The target is ubiquitin-related modifier 1 homolog, a small eukaryotic protein with a ubiquitin-like fold. Its site is a hydrophobic patch on strands and a neighboring helix, bordered by acidic residues and the C-terminal tail.

Target sequence: MVRVVLEFSGGVELLFGNQKTVEADIPQNGGQLTVAEAMAWARDNLLTERPELFMKGSSVRPGVLVLVNDTDWELCGELEAAVTDGDRLTFISTLHGG

Starting minibinder, 93 residues: SDAAEVEKQAKLVEKVHEQFIDKLSKFPEYRSQAKLMAKRKKDVVAIFRLKFKKEGPKSAEEIVELVANFRKKRIGGADELLEKIKKEVLKQN

The predicted pose of the binder on its target:
Amino acid sequence: MVRVVLEFSGGVELLFGNQKTVEADIPQNGGQLTVAEAMAWARDNLLTERPELFMKGSSVRPGVLVLVNDTDWELCGELEAAVTDGDRLTFISTLHGG
Amino acid sequence: SDAAEVEKQAKLVEKVHEQFIDKLSKFPEYRSQAKLMAKRKKDVVAIFRLKFKKEGPKSAEEIVELVANFRKKRIGGADELLEKIKKEVLKQN
Repeated sequence: MVRVVLEFSGGVELLFGNQKTVEADIPQNGGQLTVAEAMAWARDNLLTERPELFMKGSSVRPGVLVLVNDTDWELCGELEAAVTDGDRLTFISTLHGG
Repeated sequence: SDAAEVEKQAKLVEKVHEQFIDKLSKFPEYRSQAKLMAKRKKDVVAIFRLKFKKEGPKSAEEIVELVANFRKKRIGGADELLEKIKKEVLKQN
């Protein structure tokens, strides 16, 4: 189990029952937990709306900003980025922008 | 040298990033997204540094394109506006 803090804002929280912060214990699949696996867990355990409003395929839909400990996930390996105990994953959307 | 050039180009990335933010923020419907993107200056510079290390020095056009693509991936539904802004920023640089 990896303890992960999941943060949702910018309208993403509406897809997750208006939860802005969730402390989750996510099972490891025989190795290092990845962002892709944490997202799949959130989809399967927390999502209250249709998955396509949050994801496209195995990734986020366009317009969702993903941060790993306040660093843009592109710098961490995106879907393959490592998630370790106490890490924060932040999902910020422009669903209600502008 | 490459070390001096990477720092010069990193400053241009920051300038271009600010130019995009300024132009995007003039549209009320994108003001909150512009504020969100303004907080990510460190990330776009870091992405540039990785690309410089792998591929070498970039042209001004390539730098503007890098910054534009950073926004296209992260601001959904604004492709036409971002393309217009890209053309304006290219003229400034």

The binder's second helix lies across the target's Leu65, Leu67, Leu75 and Ile92, while basic side chains from its second and third helices meet the target's Asp70, Asp72 and Glu74. All structures and effects described here are computational predictions, evaluated at the interface rather than measured. Each mutant is made from the best design so far, called the parent sequence, and compared with it.

What happens when the binder changes leucine 36 to histidine, aspartate 43 to glutamate, leucine 50 to phenylalanine and isoleucine 75 to leucine? Leu36 rests on target Leu65 and Ile92, Asp43 contacts target Asp72 and Leu75, and the other two only graze the target. Predicted affinity decreases. The binder sits differently, with His36 out of steady contact, Glu43 on target Leu65, and Phe50 against target Glu7, Ser9, Thr90 and Ile92. These new contacts apparently do not repay those lost.

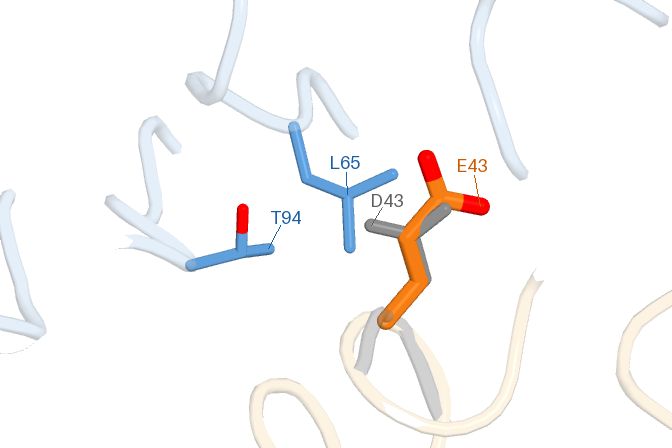
Aspartate 43 to glutamate, with the old binder laid onto the new pose: old side chain gray, new one orange, and target Leu65 and Thr94 blue. Each close-up shows one of several predicted models, with close polar atoms joined by dashes; a bond that most other predictions lack is treated as absent in the text.

How does the binder respond to changing alanine 46 to serine and isoleucine 75 to lysine? Ala46 sits against target Leu75, and binder Ile75 brushes target Gly63. The pair is computed to be strongly unfavorable, and no reliable binding arrangement emerges. A hydroxyl may suit the target's leucine poorly, though the lysine could also be responsible.

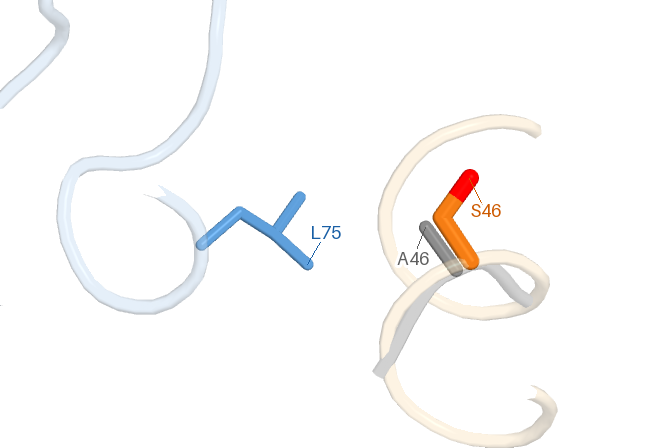
Alanine 46 to serine beside target Leu75, overlaid on the parent's pose.

What about proline 28 to phenylalanine, glutamate 29 to tyrosine, alanine 46 to valine and arginine 74 to glutamine? The first two lack steady contacts, Ala46 meets target Leu75, and Arg74 lies on target Leu65 while forming salt bridges to Asp72 and Glu74. Predicted affinity decreases sharply, and the binder's placement becomes uncertain. Glutamine lacks the charge for those bridges, and branched valine may crowd a snug spot.

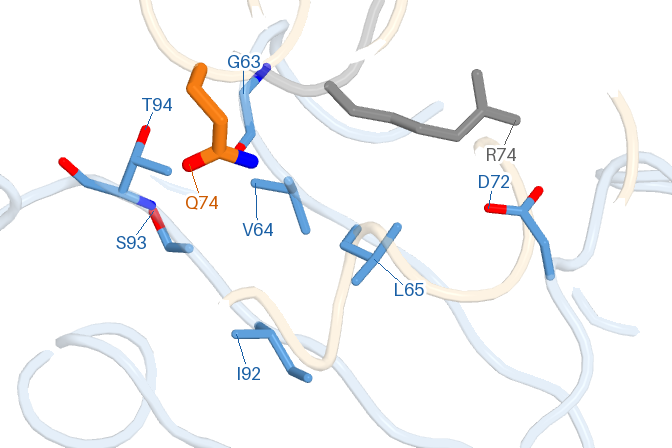
Arginine 74 to glutamine on the parent's pose, among target Gly63, Val64, Leu65, Asp72, Ile92, Ser93 and Thr94.

What follows from changing glutamate 29 to tyrosine and glutamine 33, arginine 40 and aspartate 43 each to histidine? Glu29 has no steady partner, and Gln33 touches target Thr94. Arg40 rests on target Leu67 and engages both the side chain and backbone of Asp70, while Asp43 hydrogen-bonds to the target's Asp72 backbone. This mutant is expected to reduce affinity greatly, and its docking is unresolved. Histidine, short and mostly neutral, probably cannot replace arginine's reach and charge.

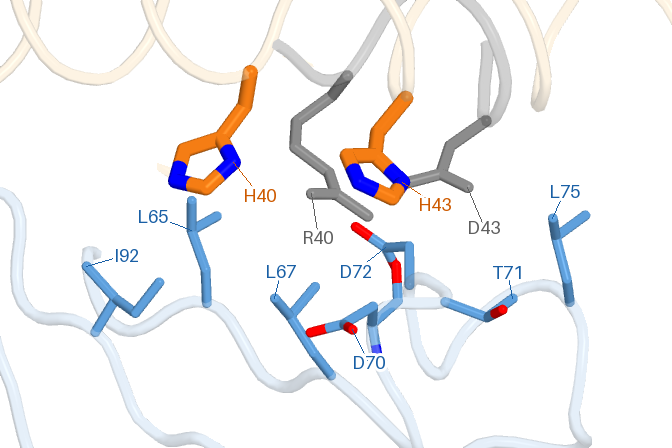
Arginine 40 and aspartate 43 to histidine, with target residues including Leu67, Asp70, Asp72 and Leu75.

How would aspartate 43 to asparagine fare with alanine 46 to lysine? Both old residues touch target Leu75, and Asp43 lies near the like charge of target Asp72. The substitutions are expected to hurt badly, leaving no dependable model of the complex. Any relief of repulsion may be outweighed by forcing a long, charged lysine against leucine, although the effects cannot be separated.

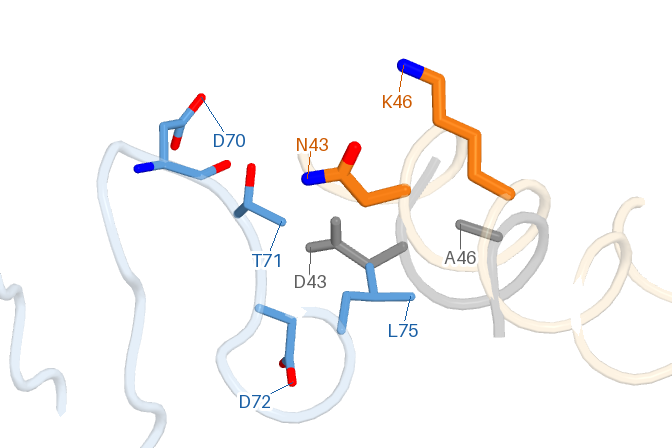
Aspartate 43 to asparagine and alanine 46 to lysine on the parent's pose, near target Asp70, Thr71, Asp72 and Leu75.

What if the binder changes serine 32 to methionine and glutamine 33 to glutamate? Ser32 has no steady contact, while Gln33 leans on target Thr94. The result is computed to be highly unfavorable. Glu33 hydrogen-bonds to Thr94, but the binder shifts, pulling Leu36 off target Leu65 and Ile92, and Met37 off Leu65. A polar bond seems a poor trade for that hydrophobic packing.

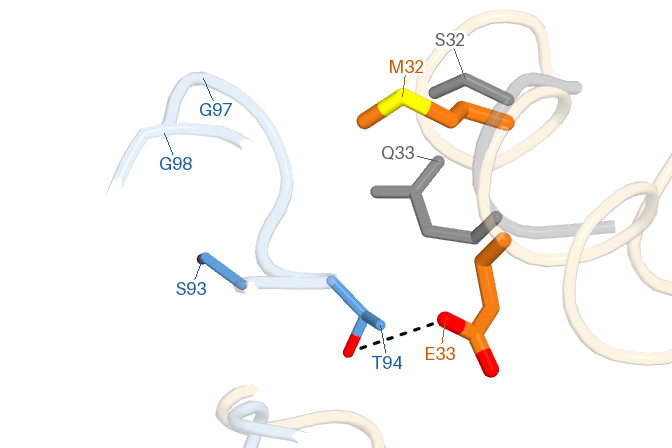
Glutamine 33 to glutamate and serine 32 to methionine, with target Ser93, Thr94, Gly97 and Gly98.

What comes of lysine 42 to isoleucine, aspartate 43 to serine, isoleucine 47 to tyrosine and phenylalanine 70 to tryptophan? Lys42 forms a salt bridge with target Asp70, Asp43 contacts target Asp72, Ile47 lies against target Glu74 and Leu75, and Phe70 grazes Asp72. Predicted affinity decreases steeply, with no trustworthy bound position. Lost polar contacts and added bulk are both plausible causes.

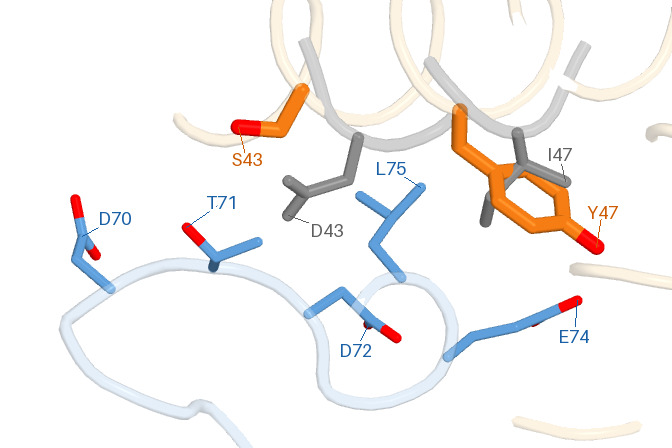
Aspartate 43 to serine and isoleucine 47 to tyrosine on the parent's pose, with target Asp70, Thr71, Asp72, Glu74 and Leu75.

And what of just lysine 42 to serine and isoleucine 47 to tyrosine? Lys42 again pairs with target Asp70, and Ile47 with target Glu74 and Leu75. This is expected to reduce affinity substantially, and placement remains uncertain. Tyr47 is shared with the previous mutant, which suggests its ring fits poorly, but both mutants also lose the lysine.

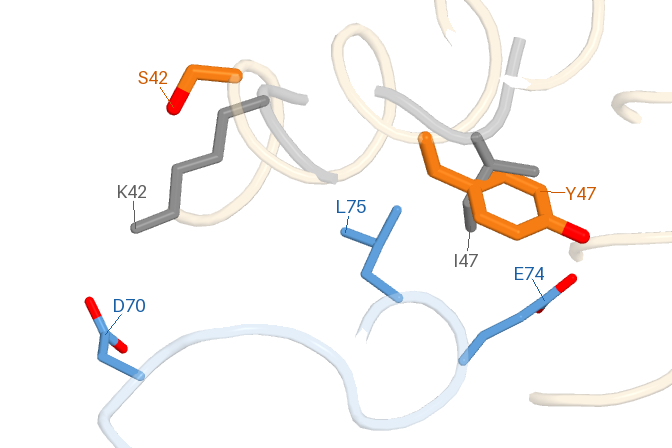
Isoleucine 47 to tyrosine and lysine 42 to serine on the parent's pose, near target Asp70, Glu74 and Leu75.

Where do serine 32 to aspartate and phenylalanine 70 to tyrosine lead? Ser32 has no steady partner, and Phe70 only skims target Asp72. The pair is computed to be favorable and becomes the parent sequence. Tyr70 presses against Asp72 and hydrogen-bonds to it, although binder Met37 leaves target Leu65. Since Asp32 makes no steady contact, the likelier contributor is tyrosine's hydroxyl, a good donor for an acidic partner.

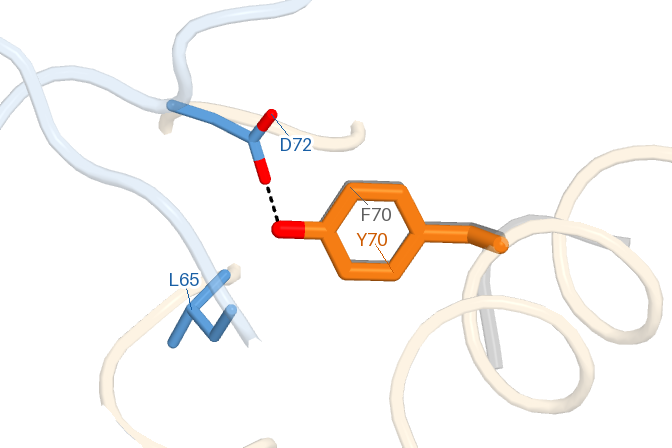
Phenylalanine 70 to tyrosine, with target Leu65 and Asp72.

What is the effect of glutamate 5 to valine, alanine 10 to valine, tyrosine 30 to phenylalanine and glutamine 33 to serine? Only Gln33 has a steady contact, with target Thr94. Predicted affinity increases, and all four join the parent sequence. Phe30 now settles against target His96, Ser33 just brushes Thr94, and neither valine engages the target. The ring's contact with the tail may explain the gain, but it is not tested alone.

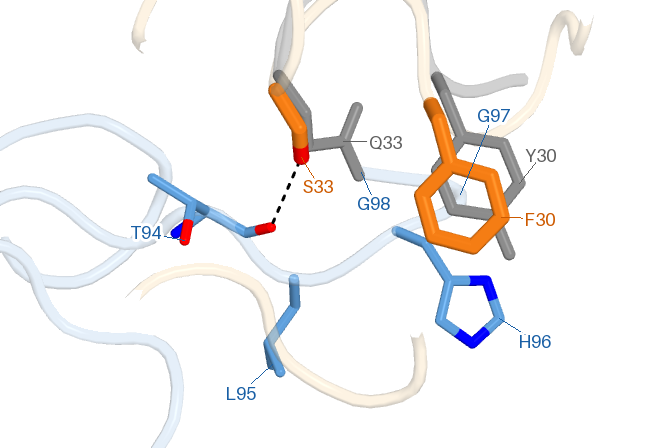
Glutamine 33 to serine and tyrosine 30 to phenylalanine, beside target Thr94 through Gly98.

How do glutamate 29 to serine, leucine 36 to phenylalanine, arginine 40 to isoleucine and alanine 46 to isoleucine play out? Glu29 grazes the target's tail, Leu36 covers target Leu65, Ile92 and Thr94, Arg40 spans target Leu65, Leu67 and Asp70, and Ala46 meets target Leu75. They are expected to hurt severely, and no clear docking is found. Extra hydrophobic bulk probably cannot make up for altered fit and a missing salt bridge.

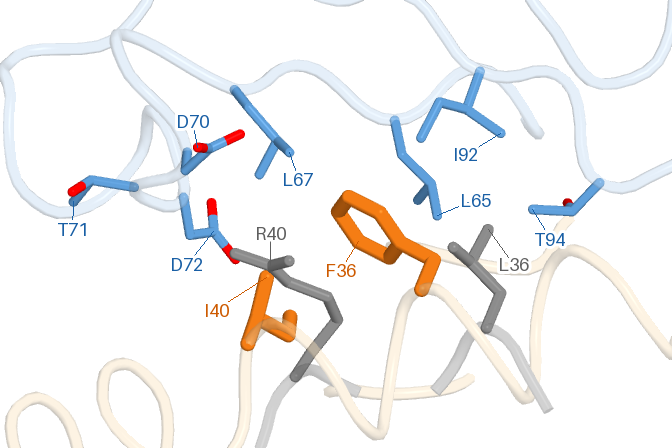
Leucine 36 to phenylalanine and arginine 40 to isoleucine, with target residues including Leu65, Leu67, Asp70 and Ile92.

What would you expect from glutamate 29 to arginine, arginine 40 to threonine, aspartate 43 to lysine and lysine 73 to tyrosine? Arg40 and Asp43 bond to the target's acidic loop, while Glu29 and Lys73 touch the target only lightly. The set is computed to be very unfavorable, without a reliable complex. Positive charge at new positions evidently does not compensate, perhaps because the loop's backbone bonds need precise geometry.

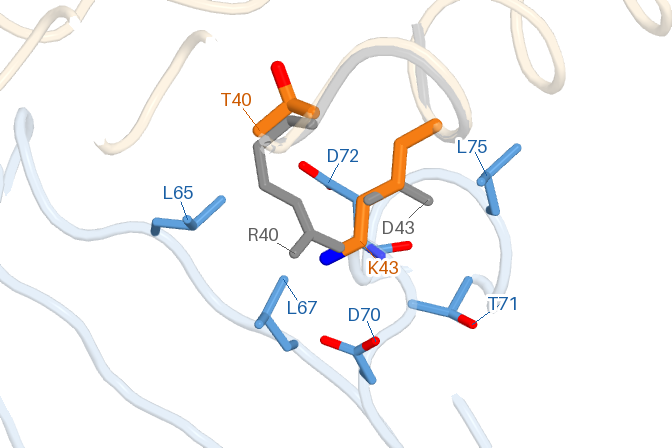
Aspartate 43 to lysine and arginine 40 to threonine on the parent's pose, with target residues including Leu67, Asp70 and Asp72.

What do aspartate 2 to asparagine and leucine 12 to phenylalanine do? Both sit in the binder's first helix without steady target contacts. Predicted affinity is essentially unchanged, and the parent sequence stays. The new side chains also leave the target alone, which likely explains the result.

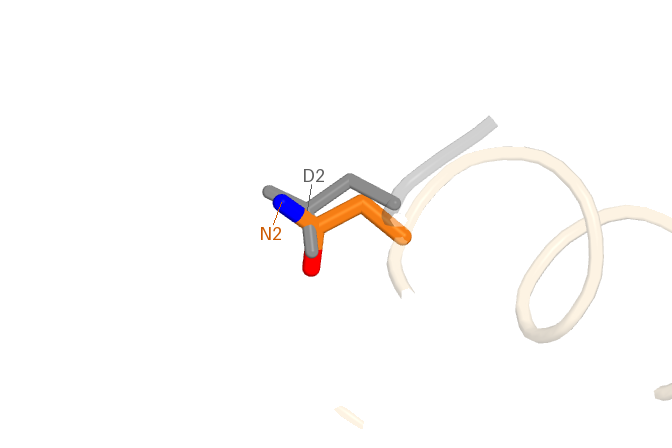
Aspartate 2 to asparagine, with no target residue near enough to draw.

How about phenylalanine 30 to histidine, leucine 36 to asparagine, aspartate 43 to serine and glycine 76 to serine? Phe30 meets target His96, Leu36 the hydrophobic patch, and Asp43 target Asp72 and Leu75, while Gly76 skims target Gly63 and the tail. Predicted affinity decreases markedly, and the binder cannot be placed with confidence. Polar asparagine facing the hydrophobic patch is one of several possible causes.

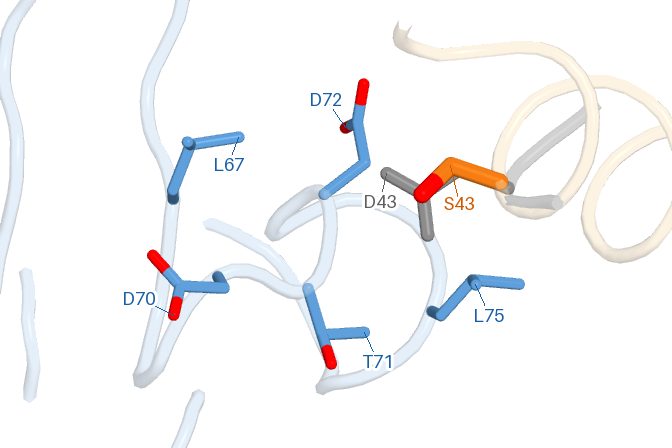
Aspartate 43 to serine, with target Leu67, Asp70, Thr71, Asp72 and Leu75.

What results from glutamate 29 to serine, leucine 36 to lysine, isoleucine 47 to leucine and isoleucine 75 to threonine? Leu36 and Ile47 lie on the hydrophobic patch, while Glu29 and Ile75 make glancing contacts. This mutant is expected to reduce affinity greatly. Leu47 keeps its predecessor's partners, and Met37 regains target Leu65. Lys36 retains target Ile92 and bonds to the backbone of Ser93 and Gly98, but loses Leu65 and Thr94. Putting a charge in leucine's place is probably costly.

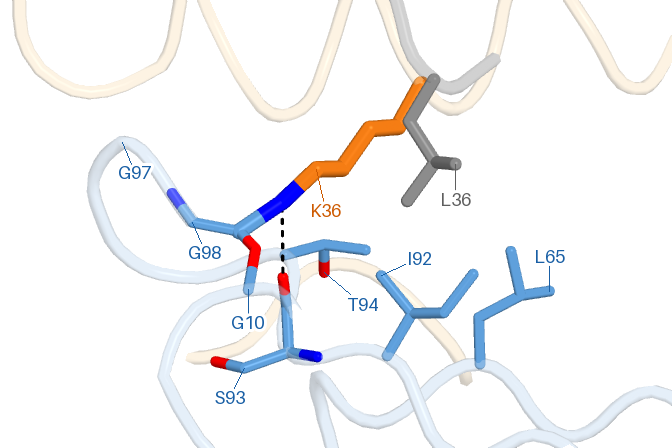
Leucine 36 to lysine, with target residues including Leu65, Ile92, Ser93, Thr94 and Gly98.

How does valine 6 to isoleucine fare with lysine 35 to glutamate? Neither old residue steadily touches the target. The pair is computed to be roughly neutral and is not carried forward. Neither new residue makes steady contact, so even a charge reversal on the second helix seems tolerable outside the interface.

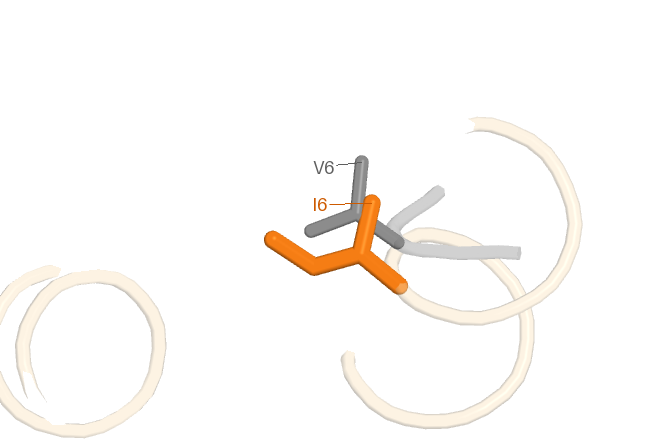
Valine 6 to isoleucine, with no target residue within drawing range.

What happens with phenylalanine 30 to tyrosine, lysine 35 to glutamate, phenylalanine 48 to glutamine and asparagine 69 to aspartate? Only Phe30 has a steady partner, target His96. The combination is computed to be strongly unfavorable. Tyr30 loses that contact, and Tyr70 no longer nestles against target Asp72, though Ile47 now does. These changes may not explain so large an effect, and replacing Phe48 could also disturb the binder's own packing.

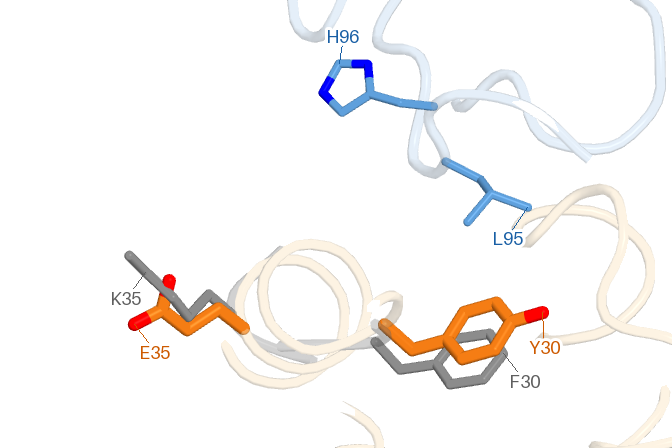
Phenylalanine 30 to tyrosine and lysine 35 to glutamate, with target Leu95 and His96.

What about glutamate 29 to aspartate, phenylalanine 30 to tyrosine, serine 33 to threonine and leucine 50 to methionine? Phe30 rests on target His96, Glu29 and Ser33 brush the tail, and Leu50 grazes target Leu75. Predicted affinity decreases. Thr33 lies against target Thr94 and hydrogen-bonds to His96, but Tyr30 again loses contact and Tyr70 loses its packing against target Asp72. The repeated pattern suggests that a hydroxyl at position 30 is unwelcome.

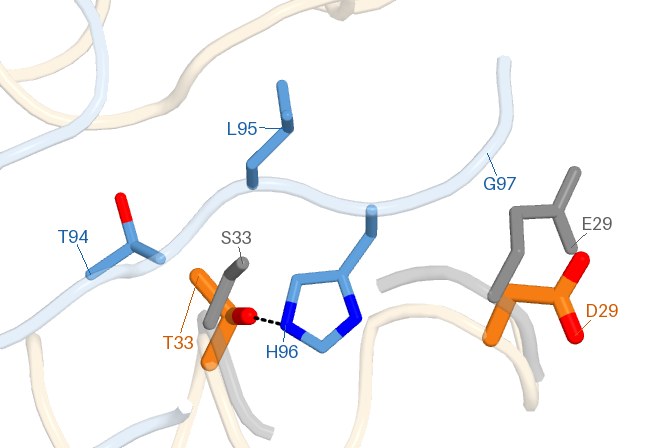
Serine 33 to threonine and glutamate 29 to aspartate, beside target Thr94 through Gly97.

The best design overall carries glutamate 5 to valine, alanine 10 to valine, tyrosine 30 to phenylalanine, serine 32 to aspartate, glutamine 33 to serine and phenylalanine 70 to tyrosine. Together these are expected to enhance affinity over the start, and the interface is predicted with confidence.

Final sequence: SDAAVVEKQVKLVEKVHEQFIDKLSKFPEFRDSAKLMAKRKKDVVAIFRLKFKKEGPKSAEEIVELVANYRKKRIGGADELLEKIKKEVLKQN

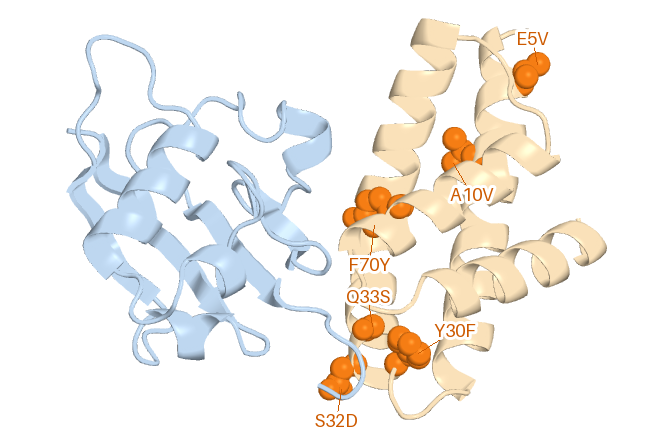
The whole final complex, with the target pale blue, the binder pale orange and side chains that differ from the start as orange spheres.

For this target, the predictions favor closely fitted aliphatic side chains on the hydrophobic patch: binder Leu36 on target Leu65, Ile92 and Thr94, and a small Ala46 with Ile47 at target Leu75. Along the acidic border, they favor arginines that both pack and form salt bridges, Arg40 to target Asp70 and Arg74 to target Asp72 and Glu74. Target Asp72 also takes hydrogen bonds with binder Tyr70 and, through its backbone, with binder Asp43 despite their like charges. At the tail, the unsubstituted ring of binder Phe30 appears to suit target His96.

The predictions disfavor mutants that put polar or bulkier residues at binder positions 36 and 46, put tyrosine at 30 or 47, remove either arginine or replace Asp43. Because these substitutions all come in groups, each preference is an inference. New hydrogen bonds do not appear to pay when established packing is lost to make room for them.